# Nanobody edits against a putative quinol monooxygenase

The target, a putative quinol monooxygenase from Litorimonas, has the sequence: MFMIIGQMTMAKEAMGSYAEDVQSLINDVVKEDGCEYYSLTVQDEEAGLISVTEIWSDEDALNVHLKQPWVQAFNEKYMSHLKSHSLKIYDGDYVRDF

The starting nanobody is: QVQLQESGGGLVQAGGSLRLSCAASGISVGLSSLAWYRQTPGKQRERIAIIYLRGRTEYVDSVKGRFTISRDDAKNTMYLQMNSLIPEDTAVYYCNLEHMEGFFLFDFWGRGTQVTVSS

The predicted pose of the binder on its target:
């Protein structure tokens, strides 16, 4: 499973529209084949800090997701407002439910 | 600047073998998802083999057991070993590299190499 884990910092003036657009994005992403988990969460609004956790069944599922025009449009909209990011990709296996 | 160059194509008799190579510059094959596509005139490109970042491979049914995708990170090169060739394998073969940089996926393509299998 491909897991994307980390944080990013967004410009404060973009946080309101980002939060609304993320909710709409998540509603569509969770329907994609191979989407196991998808979360973009405001961790600290004053700092513009966003926690990122994504789990994709495999690399192909993630690549198909990134090729979606509506995903590209979302990323292009917010790229200029992004101050920094620290995202890592992990490849791991499901073991069991807790 | 990313460049991909295929080699090893040519004319081969049915039942024969060929090994295609795809040399990359400006990007690491070891950090990318790598694939071979083929195309016959008037048809869309078909992905026939893929090797994922962690080395897992997938093949379309028409080439399973006959074709093997591999890579050599030290030479920054991907390969397609083609065995038991049949006339239906005649096509232009393209190497493809998909690389994630930040929030974007980049596709890179070679120029293609002709494989012709005579009956």

Residues are numbered sequentially along each chain, not by an antibody scheme. The site is largely helical, running from target Asp58, Glu59 and Asp60 past Leu66 and Lys67 to Gln72, Asn75 and Met79, with Met8, Leu82, His85 and Leu87 nearby. The nanobody engages it mainly through CDR2 and CDR3.

All structures are predictions, and all outcomes are computed from them rather than measured. Each candidate is compared with the parent sequence, the best design up to that point.

## E58K and F104M

With E58K in CDR2 and F104M in CDR3, predicted binding is greatly improved. Binder Glu58 sits near the like charge of target Asp58, whereas lysine forms salt bridges with Asp58 and Asp60. Met104 retains the phenylalanine's contacts with target Asn75 and Glu76 but exchanges Met79 for Gln72. Neither edit can be credited alone, and both enter the parent sequence.

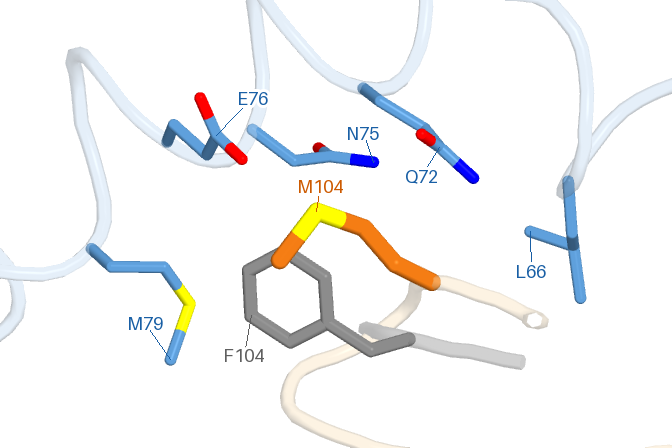
F104M near Gln72, Asn75, Glu76 and Met79, with the old side chain gray, the new one orange and target residues blue. In every panel, a dashed line is a polar contact in that particular model; the description keeps to bonds found in a majority of the models.

## G102F

G102F, in CDR3, ranks worse and is dropped. Where glycine only grazes the target, phenylalanine lies against Met8, Met79, Leu82 and His85. Binder Phe103 loses Leu82 and His85, however, so the rings may compete for one surface.

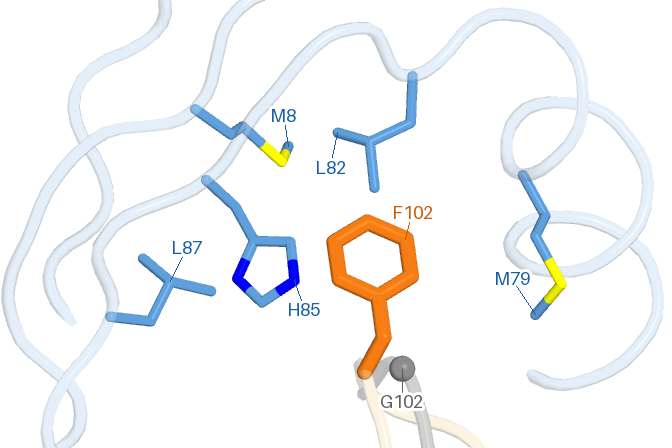
G102F near target Met8, Met79, Leu82 and His85, with the old binder laid onto the new pose.

## S33N

The CDR1 edit S33N scores above the parent sequence and is kept. Serine has no consistent contact, and asparagine merely brushes target Glu59 and Asn63, while binder Lys58 loses its bridge to Asp58. These contacts do not explain the gain.

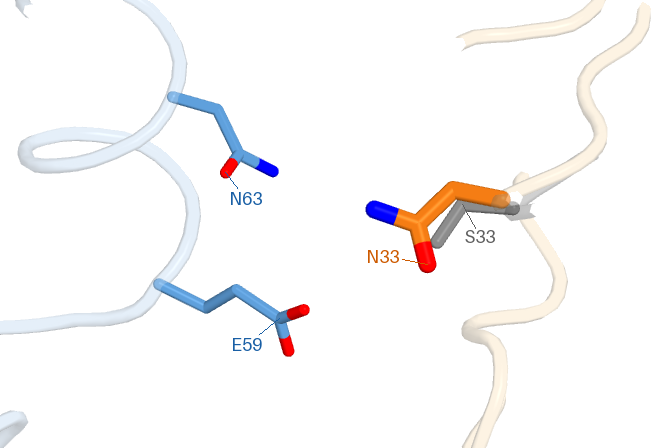
S33N beside target Glu59 and Asn63.

## K58L

Predicted binding is sharply reduced by K58L, so lysine stays. Its salt bridge to target Asp60 gives way to a faint contact, suggesting that a hydrocarbon side chain poorly suits this acidic patch.

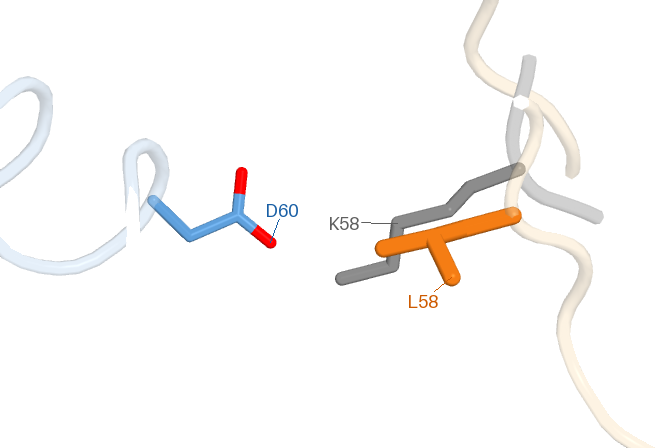
K58L beside target Asp60.

## L105I

L105I, in CDR3, ranks worse and is discarded. Both isomers rest against target Asn63, Leu66 and Lys67, but the backbone-to-backbone hydrogen bond with Leu66 is lost. Isoleucine branches nearer the main chain, which may disturb the loop's fit.

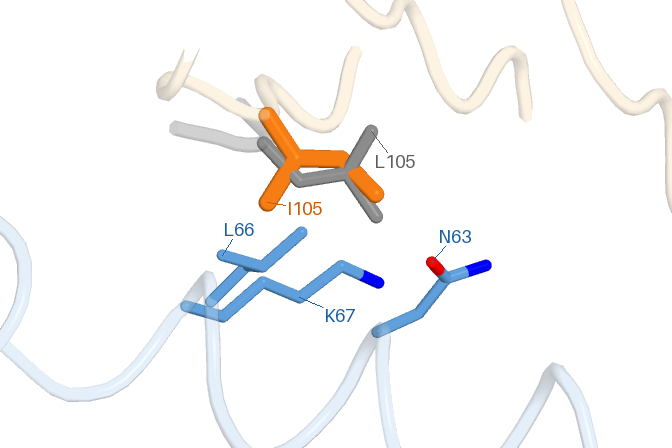
L105I among target Asn63, Leu66 and Lys67.

## M100I

M100I, also in CDR3, scores far below the parent sequence. Either residue contacts target Leu66, yet binder Glu98, Phe103 and Leu105 each lose an interaction. Methionine, which is retained, may have the flexibility to let its neighbours settle.

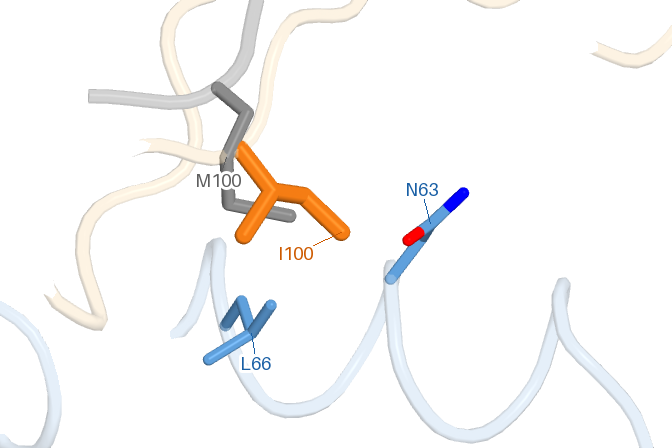
M100I near target Asn63 and Leu66.

## D107S

The CDR3 edit D107S is expected to hurt considerably and is not kept. Aspartate forms a salt bridge with target Lys67, while the small, neutral serine makes no lasting contact. Binder Met100 and Leu105 also lose interactions with Leu66, so the bridge may steady the loop.

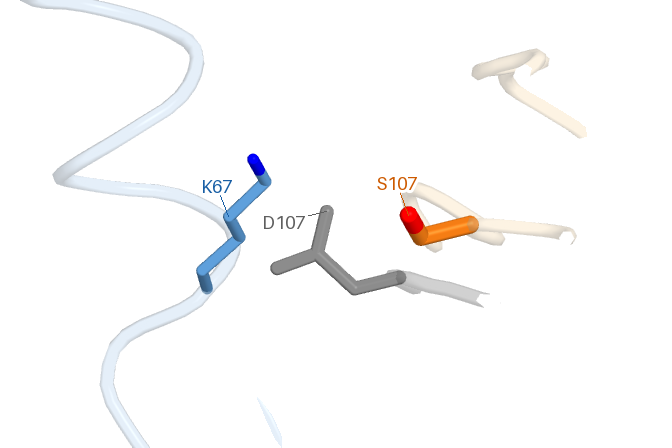
D107S opposite target Lys67.

## M104N

With M104N, predicted binding is improved, and this candidate becomes the parent sequence. Methionine simply lies against target Gln72, Asn75 and Glu76, whereas asparagine hydrogen-bonds to Asn75 and the backbone of Gln72. An amide seems to suit this polar surface, even though binder Phe103 gives up its backbone hydrogen bond to Asn75.

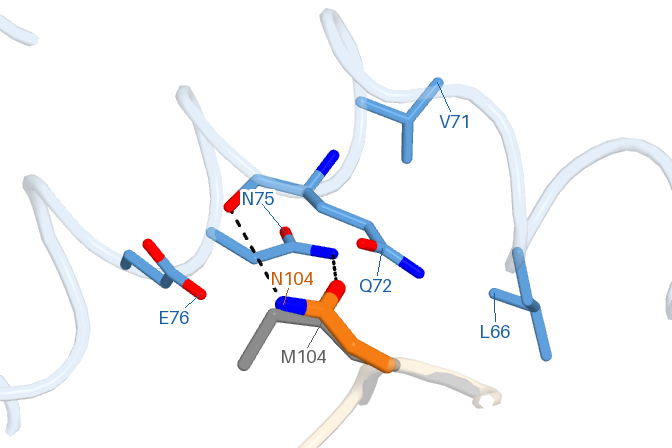
M104N near target Gln72, Asn75 and Glu76.

## D107I

D107I ranks far worse and is set aside. Isoleucine cannot replace aspartate's salt bridge to target Lys67, and the complex is too uncertain for new contacts to be read. Together with the serine result, this points to a need for negative charge.

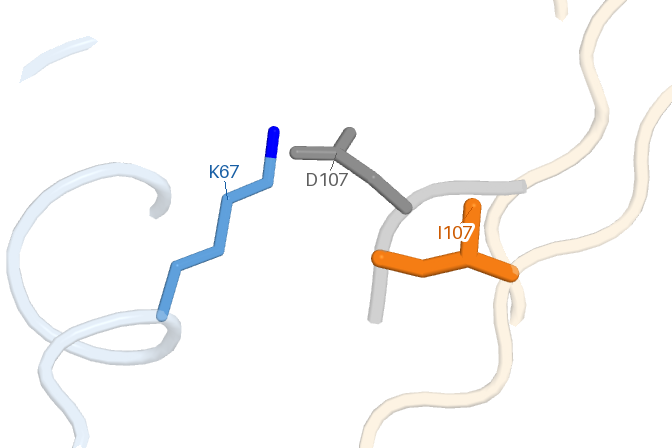
D107I and target Lys67.

## L105H

Predicted binding is heavily reduced by L105H, so leucine remains. Histidine keeps only target Lys67, losing Asn63, Leu66 and the backbone hydrogen bonds to Leu66 and Gln72. Binder Asn104 also loses Gln72. Given the isoleucine result, leucine's shape probably matters as well as its hydrophobicity.

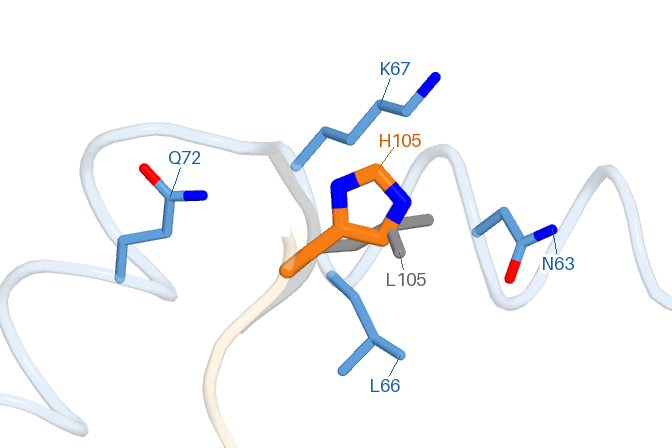
L105H near target Asn63, Leu66, Lys67 and Gln72.

## K58E

Restoring the original glutamate with K58E scores below the parent sequence, which stands. The salt bridge to target Asp60 becomes a like-charge encounter, and this isolated edit supports a contribution from lysine. Since leucine costs even more, the missing bridge may matter more than repulsion.

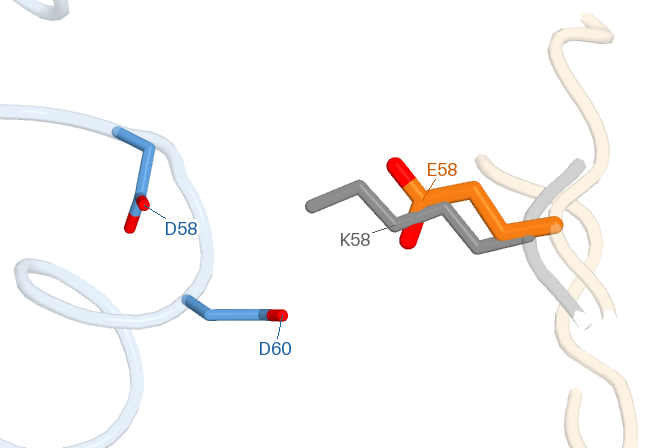
K58E near target Asp58 and Asp60.

## Y52H

Y52H, in CDR2, is expected to hurt substantially and is not adopted. Both rings lie against target Glu59, but tyrosine hydrogen-bonds to Asp60 and the shorter histidine to Glu59 instead. Reaching Asp60 appears to be important.

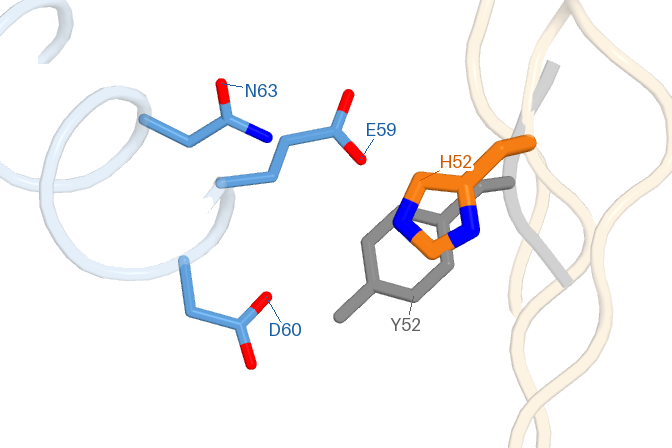
Y52H beside target Glu59, Asp60 and Asn63.

## E98Y

The CDR3 edit E98Y ranks far worse, leaving glutamate in place. It removes a salt bridge to target Lys67, and the candidate cannot be placed reliably on the target. Lost charge, added bulk or both could be responsible.

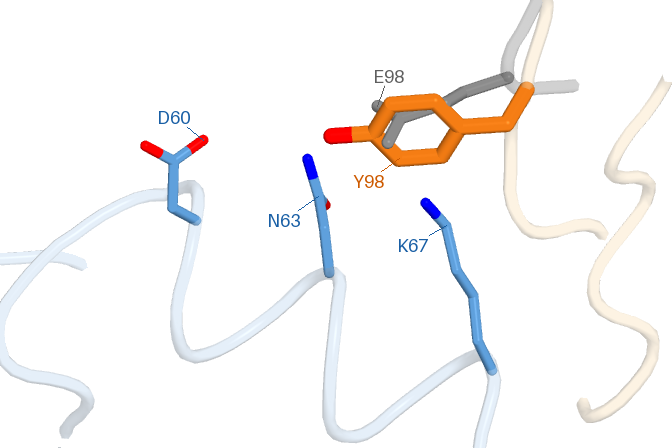
E98Y near target Asp60, Asn63 and Lys67, with the variant laid onto the earlier design's pose.

## F106N

With F106N in CDR3, predicted binding is essentially unchanged, and the parent sequence is retained. Phenylalanine rests on target Gln72, which asparagine hardly reaches, and binder Asn104 loses its hydrogen bond to that residue's backbone. The ring seems to contribute little.

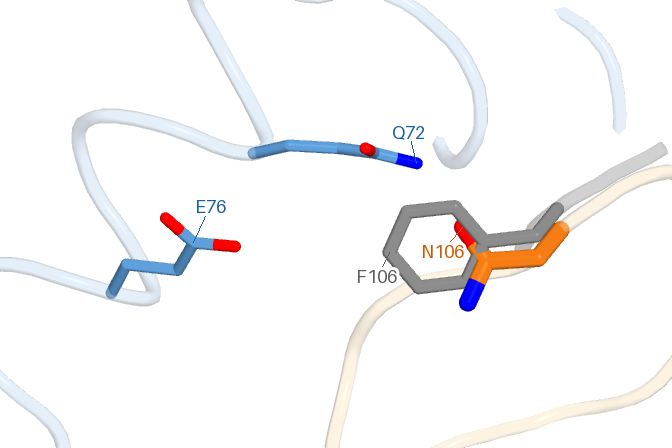
F106N near target Gln72 and Glu76.

## G102V

G102V scores below the parent sequence and is dropped. Valine meets target Met79 more fully than glycine does, but binder Phe103 loses that residue. As with phenylalanine here, a side chain appears to gain contact at its neighbour's expense.

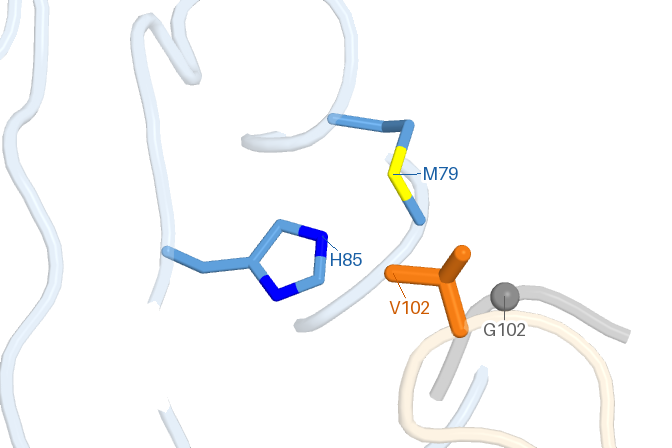
G102V near target Met79 and His85.

## F103L and N104F

Together, the CDR3 edits F103L and N104F rank far worse, and neither is kept. Leu103 still contacts target Met8 and Asn75 but loses Met79, Leu82, His85 and Leu87. Phe104 lies against Asn75, Glu76 and Met79 without asparagine's hydrogen bonds. Either loss could explain the result.

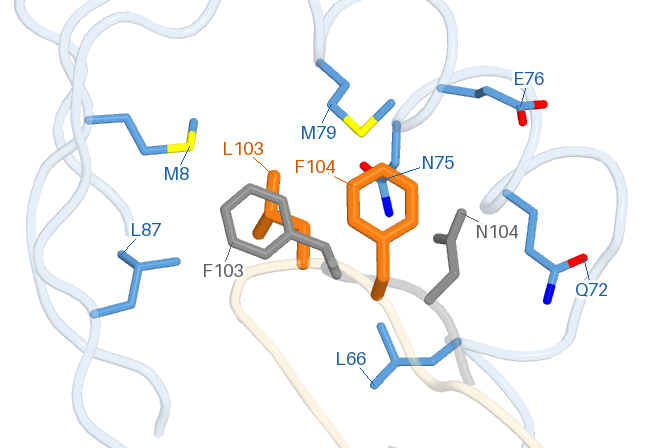
F103L and N104F near target Met8, Gln72, Asn75, Met79 and Leu87.

## The resulting design

The best design overall is the M104N candidate, which differs from the start by S33N, E58K and F104N. It ranks far better than the start, and its interface is predicted with confidence.

Its sequence is: QVQLQESGGGLVQAGGSLRLSCAASGISVGLSNLAWYRQTPGKQRERIAIIYLRGRTKYVDSVKGRFTISRDDAKNTMYLQMNSLIPEDTAVYYCNLEHMEGFNLFDFWGRGTQVTVSS

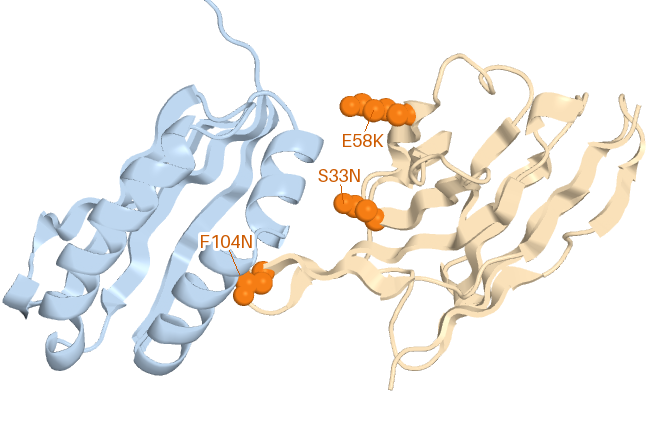
The final complex, with the target pale blue, the binder pale orange and side chains that differ from the start as orange spheres.

## What the target wants from a binder

The predictions favor complementary charge. Target Asp60 is best met by binder Lys58 and Tyr52, alongside a salt bridge from framework Arg47, which is untested. Target Lys67 calls for the acidic side chains of binder Glu98 and Asp107.

Elsewhere in CDR3, they favor Met100 and Leu105 against target Leu66, and a hydrogen-bonding Asn104 beside Gln72 and Asn75. Binder Phe103 covers the largely hydrophobic patch of Met8, Met79, Leu82, His85 and Leu87, although no single edit tests it. Asparagine is preferred to serine at binder position 33 for unclear reasons, and position 106 tolerates asparagine.

The predictions argue against removing the paired charges, shortening Tyr52 to histidine, enlarging Gly102, or placing isoleucine at 100 or 105 or histidine at 105. Extra contact at one position is no advantage if it displaces a neighbour.